Side-chain substitutions in a nanobody against a beta/gamma crystallin domain protein

The starting design was a 114-residue nanobody, modelled with its CDR loops and part of its framework lying across strands and loops of the target, a Streptomyces killer toxin-like beta/gamma crystallin domain-containing protein from Streptosporangiales. All structures and binding effects described here came from prediction, not from laboratory measurement.

Target sequence: MALAAGAVVGVTTTANAAGTSPSTWGCYAQWWDTAFAGKCSKATQAIWPVYLYGDCAFELDLELGSYSLPKGYSGTFASSECTISVNQAYLLFS

Starting nanobody: QVQLQESGGGLVQAGGSLRLSCAASGSIDSDDAMGWYRQAPGKQREFVAISANLWTQEAGSVKGRFTISRDNAKNTVYLQMNSLEPEDTAVYYCNVFKEGSLYWGQGTQVTVSA

Predicted structure:
């Protein structure tokens, strides 16, 4: 039963992100096969505006925002998905 | 696995109000982001509102008219829609983002007549 004990089912989807953008003020973008998200790990200041961009394969880029984030924010503040796949995601602050 | 069911849509005259509900089944933490999106015919799905932990935000186009709220004990998110306009006509979708995956509801139709 190699799969039952040695495999962690559903684990690490967040740990296995296809990519992560550079962090700015503790906030960054992550992306997977079709999903992308804006996240912070304890934002070092209040931030406004914040936009999350997803560069989608074979379709127009997706833009979400604007967001206003409090200092110290931790967690996901934005998410969406591409139809086919995500090439990359990133944040803009203006 | 997460399943989402929206309810509360319908036909309403301009200036009216509706309250949408989205109940989640499955394991949802309070810091899993839940949100509302909408899609009108021929348009891309657009952000309406999001709730994560104690933080919420509504899109600028609906700010002041729409308010997201969340009842973590019921795994339910709500969208109170006031001062509805014909331009708000769309299918409204709830989602939750959990561990790299987005889970979507089936959508509920909101139609605002002039």
């Amino acid at each position: 039963m190699a799969l039952a004990a040695g495999a962690v089912v559903g684990v690490t989807t967040t740990a296995n992100a296809a990519g992560t953008s550079p962090s700015t003020w503790g906030c960054y973008a992550q992306w997977w096969d079709t999903a992308f998200a804006g996240k912070c790990s304890k934002a070092t200041q209040a931030i406004w505006p914040v936009y999350l961009y997803g560069d989608c394969a074979f379709e127009l880029d997706l833009e979400l925002g604007s967001y206003s984030l409090p200092k110290g924010y931790s967690g996901t503040f934005a998410s969406s998905e591409c139809t086919i796949s995500v090439n990359q995601a990133y944040l803009l602050f203006s | 696995q997460v399943q989402l069911q929206e309810s509360g849509g319908g036909l309403v005259q301009a200036g009216g109000s509706l309250r949408l509900s989205c109940a989640a089944s499955g394991s949802i933490d309070s810091d899993d982001a839940m949100g509302w999106y909408r899609q009108a015919p021929g348009k891309q799905r657009e952000f309406v509102a999001i709730s994560a932990n104690l933080w919420t935000q509504e899109a600028g186009s609906v700010k002041g008219r729409f308010t997201i709220s969340r009842d973590n004990a019921k795994n339910t998110v709500y969208l109170q829609m006031n001062s509805l306009e014909p331009e708000d006509t769309a299918v409204y979708y709830c989602n939750v983002f959990k561990e790299g995956s987005l889970y979507w509801g089936q959508g509920t139709q909101v139609t605002v007549s002039a």

Numbering runs sequentially along each chain, not by an antibody scheme, and residues belong to the nanobody unless marked as the target's.

In CDR2, W55 lay against target Y67, L69, P70, Y73 and F77 and hydrogen-bonded to the target S68 backbone. I50 also met target F77, while Q57 bonded to the backbone of target S66 and S68. In CDR3, F97 rested on target W32, A37, T76 and S79, and L102 followed the target strand from S79 to E81. A33 in CDR1 touched target T76. From the framework, F47 met target Y67, Y37 touched target L64 and bonded to the target S79 backbone, and W104 bonded to target E81. Each new design was made from, and compared with, the best so far, called the baseline.

The first design combined L54S in CDR2 with L102M in CDR3, and predicted affinity rose. Position 54 had no lasting contact before or after, and M102 covered the same target strand as leucine had. Flexible, unbranched methionine may have fitted that surface more comfortably, although this design alone could not separate the substitutions. Both entered the baseline.

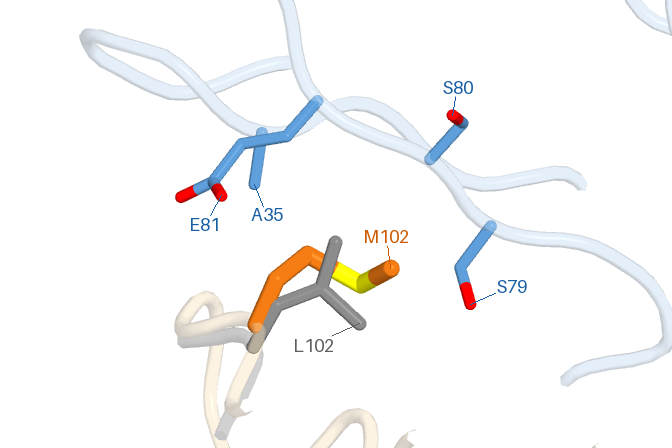
L102M beside target A35, S79, S80 and E81, with the old side chain gray, the new one orange and target residues blue. Here and below, any dashes link polar atoms that lie close in one sampled model; a bond that most other predictions lack is treated as absent in the text.

With W55P, F97A, E99D and G100S, predicted affinity fell sharply. The nanobody could not be placed reliably, so its new contacts were unknown. Removing the large rings of W55 and F97 plausibly cost packing in both loops, and proline also lacks tryptophan's hydrogen-bond donor.

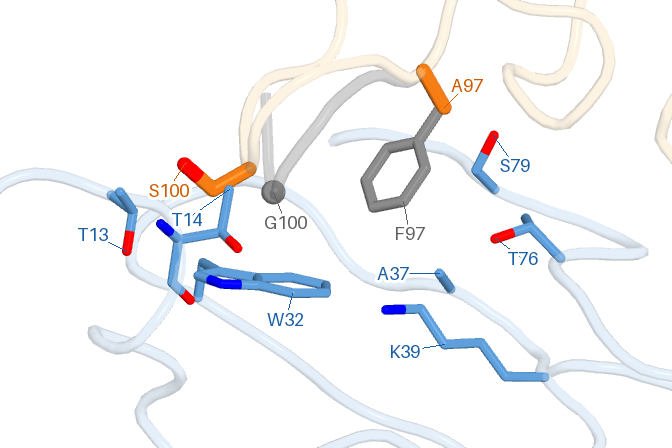
F97A and G100S, overlaid on the baseline pose, near target W32, A37, T76 and S79.

A52G with M102A gave a much poorer predicted binder, with no dependable binding geometry. A52 in CDR2 had grazed target Y73 and T76. Glycine may have loosened that loop, while alanine at 102 was probably too short to cover target S79 to E81.

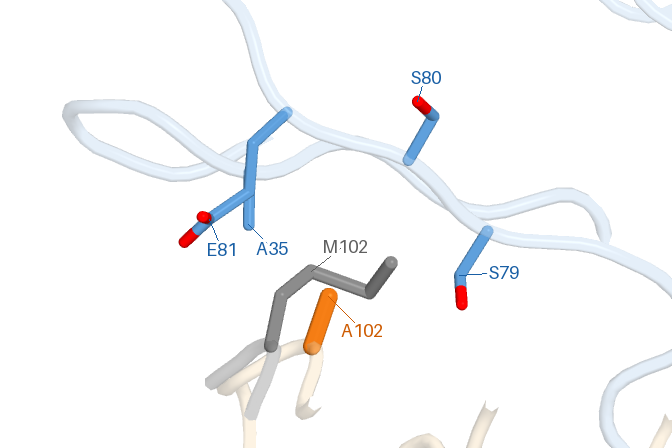
M102A beside target A35, S79, S80 and E81.

The combination of A33F, I50V, N95L and F97Y was predicted to be strongly deleterious. A33 and F97 had both touched target T76, so enlarging them may have crowded one spot, while valine offered less reach toward target F77. Without a trustworthy pose, these explanations remained conjecture.

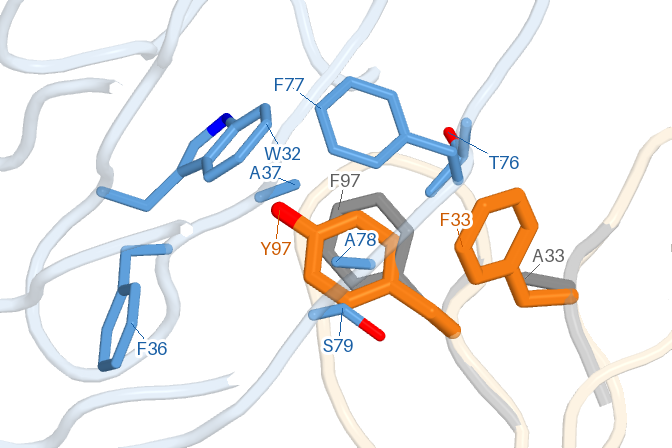
F97Y and A33F, overlaid on the baseline pose, near target W32, A37, T76 and F77.

Next came I50Y and F97E, and predicted affinity dropped steeply. No convincing complex emerged. Glutamate would bring a charge to where phenylalanine had met target W32 and A37, and tyrosine might not fit the space isoleucine had occupied beside target F77.

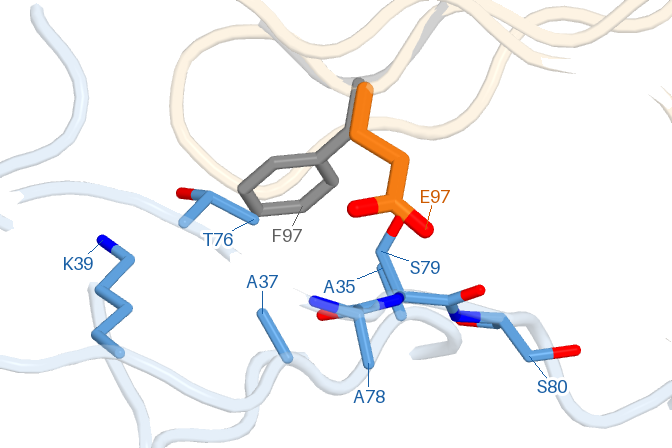
F97E, overlaid on the baseline pose, near target A37, K39, T76 and S79.

At the same positions, I50W and F97V made a far poorer predicted binder, again of uncertain placement. Both side chains remained hydrophobic, but one grew and the other shrank, suggesting that shape mattered as well as nonpolar character.

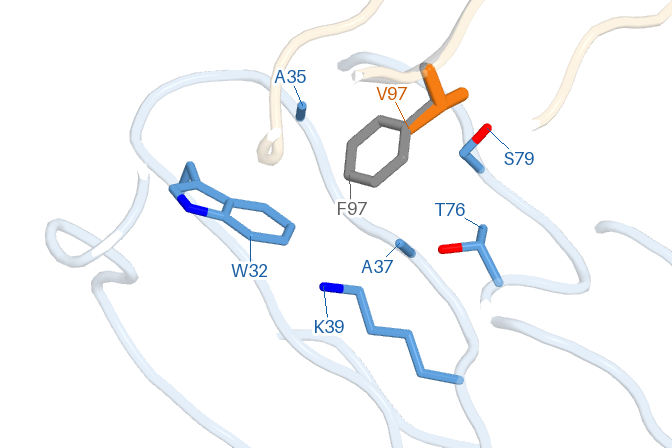
F97V, overlaid on the baseline pose, near target W32, A37, T76 and S79.

The single reversion M102L was predicted to be deleterious. Leucine still lay along target S79, S80 and E81, so the contacts did not explain the loss. Because S54 stayed in place, however, this comparison isolated a preference for methionine, and the baseline kept M102.

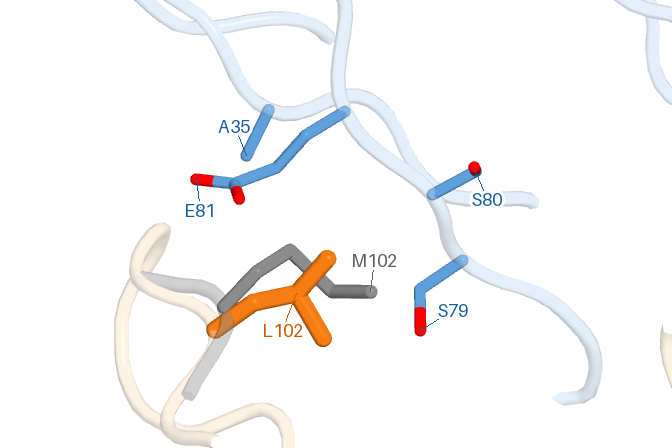
M102L beside target A35, S79, S80 and E81.

For W55L, Q57H, F97W and E99H together, predicted affinity was far lower, and the binding mode was unresolved. W55 and Q57 had both bonded to the target backbone at S68, and E99 had rested against target T14. Disturbed hydrogen bonding or excess bulk at 97 could each have contributed.

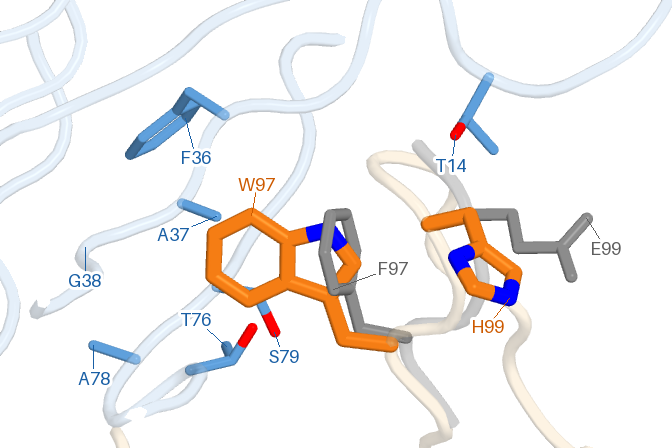
F97W and E99H, overlaid on the baseline pose, near target T14, A37, T76 and S79.

A design carrying I50W, Q57L, F97Y and E99S was a much poorer predicted binder and had no reliable pose. Leucine could not reproduce glutamine's side-chain hydrogen bonds, and tryptophan may have crowded target F77. Every design replacing F97 so far had fared badly, but always alongside other substitutions, so its importance remained an inference.

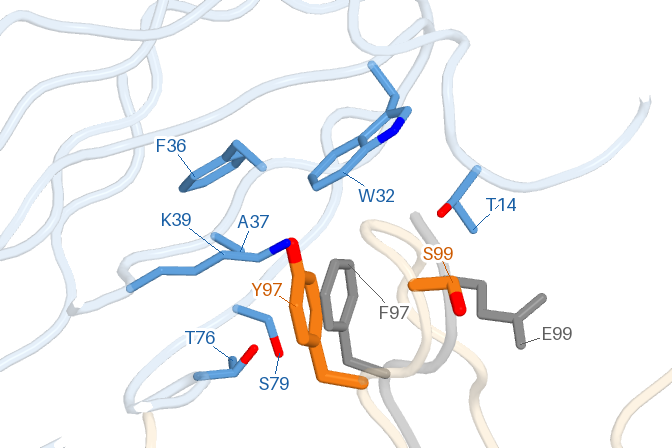
F97Y and E99S, overlaid on the baseline pose, near target T14, W32, A37 and S79.

Within CDR3, N95Q and G100Y were predicted to be highly deleterious, leaving the nanobody's position in doubt. N95 had only brushed target S79, as G100 had target W32 and A35. Light contact need not mean spare room: the larger side chains may have clashed or reshaped the loop.

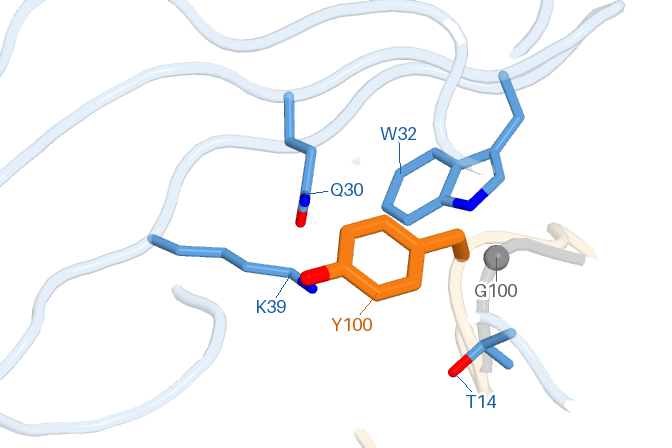
G100Y, overlaid on the baseline pose, near target T14, Q30, W32 and K39.

Pairing I50V with N53R in CDR2 caused a large fall in predicted affinity. In the baseline, I50 had met target F77 and N53 had hydrogen-bonded to the target S74 backbone. Shorter valine and long, charged arginine could each have upset those interactions, but there was no credible pose to check.

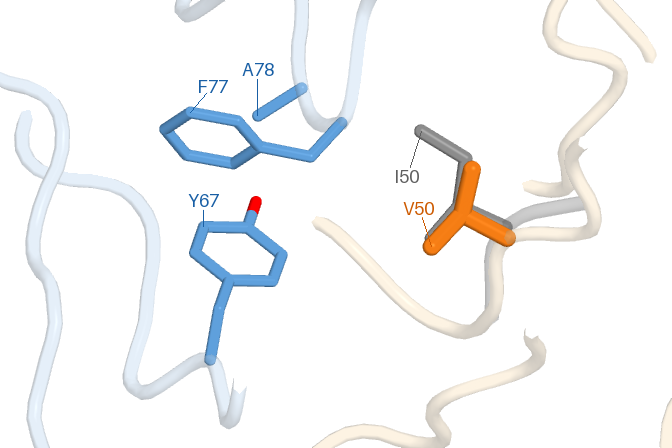
I50V beside target Y67, F77 and A78.

A52V alone gave a far better predicted binder and was carried into the baseline. Like alanine, valine only grazed target Y73 and T76, and W55 lost its contact with target P70, so the contacts did not account for the gain. The branched side chain may have filled a small gap or steadied CDR2.

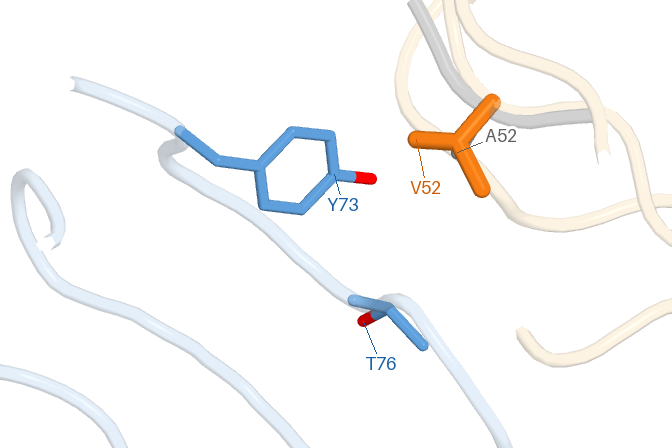
A52V beside target Y73 and T76.

The set T56S, N95T, E99D and S101K was predicted to be beneficial, and all four joined the baseline. Position 56 stayed clear of the target, positions 95 and 99 gave up faint contacts with target S79 and A15, and K101 just reached target A35. F97 also left target T76. These changes at the margins offered no clear cause, and no single substitution could be credited.

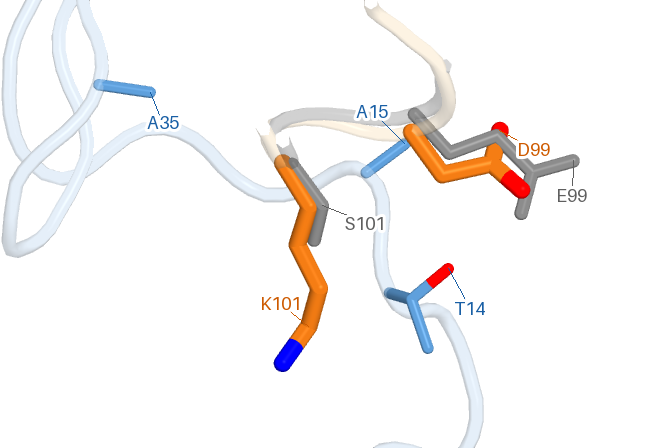
E99D and S101K near target T14, A15 and A35.

With V52F and G100N, predicted affinity fell. Yet F52 now pressed against target G75 and T76, N100 met target W32 and hydrogen-bonded to target K39, and F97 regained target T76. Added contacts can carry costs, here perhaps strain from the ring or the loss of glycine's backbone freedom. The baseline kept V52 and G100.

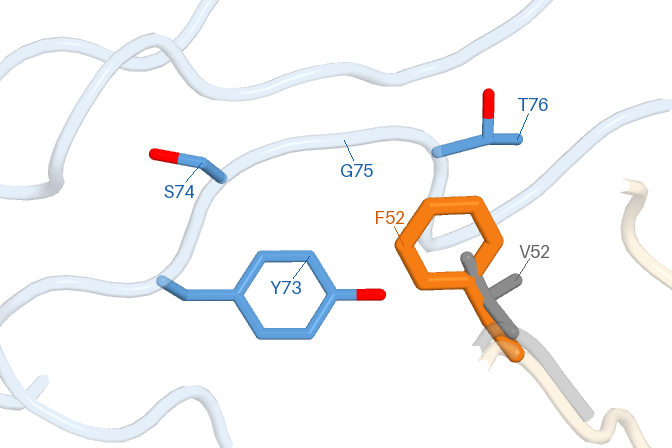
V52F beside target Y73, S74, G75 and T76.

Q57L on its own produced a poorer predicted binder. Leucine preserved the packing against target Y67 but lost the bonds to the target S66 and S68 backbone. W55 also lost its bond to target S68, while regaining contact with target P70. This stretch of backbone apparently suited a polar amide better than a hydrocarbon.

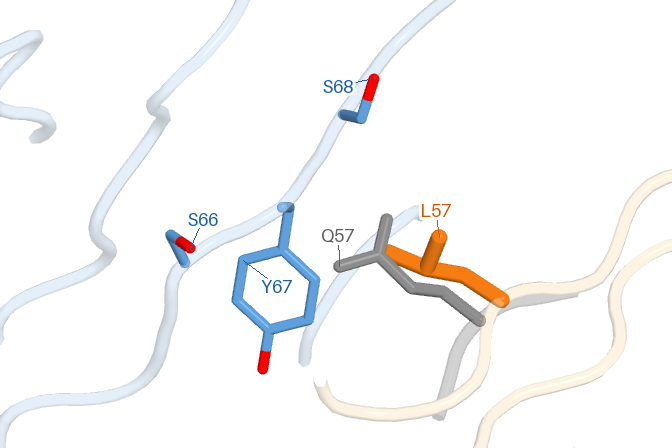
Q57L beside target S66, Y67 and S68.

W55F together with D99E was predicted to be deleterious. Phenylalanine still met target L69, Y73 and F77 and added target P70, but had no indole NH to bond to the target S68 backbone. E99 merely skimmed target T14. The missing hydrogen bond was the likelier cause, although the pair was not separated.

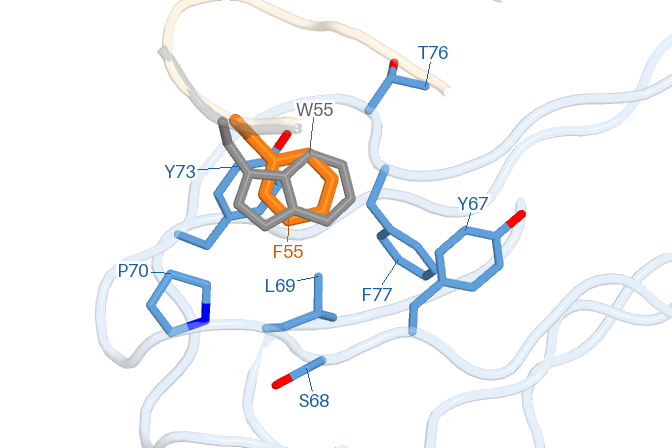
W55F among target S68, L69, P70, Y73 and F77.

The best design overall therefore carried A52V, L54S, T56S, N95T, E99D, S101K and L102M. It was a far better predicted binder than the start, with a confidently modelled interface.

Final nanobody: QVQLQESGGGLVQAGGSLRLSCAASGSIDSDDAMGWYRQAPGKQREFVAISVNSWSQEAGSVKGRFTISRDNAKNTVYLQMNSLEPEDTAVYYCTVFKDGKMYWGQGTQVTVSA

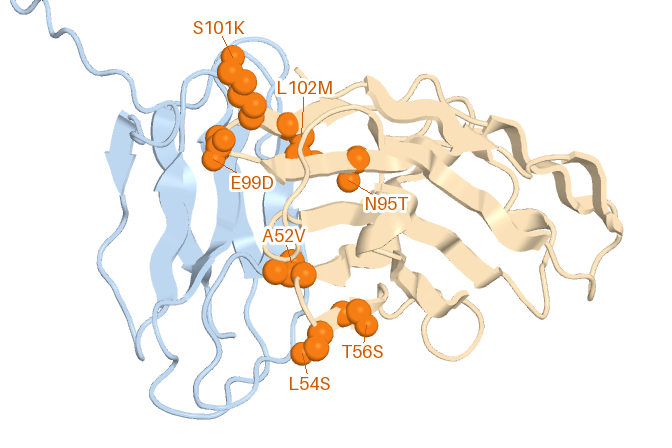
The whole final complex, with the target pale blue, the nanobody pale orange and side chains that differ from the start as orange spheres.

Against this target, the predictions favored hydrophobic packing combined with hydrogen bonds to the target backbone. In CDR2, that meant tryptophan at 55 against target L69, Y73 and F77, glutamine at 57 for the backbone of target S66 and S68, and isoleucine at 50 beside target F77. In CDR3, it meant phenylalanine at 97 on target W32, A37 and S79, and methionine at 102 along target S79 to E81. A small A33 and the framework aromatics Y37, F47 and W104 completed the interface.

The firmest preferences came from single substitutions: valine over alanine at 52, glutamine over leucine at 57, and methionine over leucine at 102. Those at 33, 50, 55, 97 and 100 rested on combined changes. With that caution, the predictions favored leaving I50 and F97 as they were, keeping glycine at 100, and avoiding both a bulky ring at 33 or 52 and the loss of hydrogen-bonding groups at 55 and 57.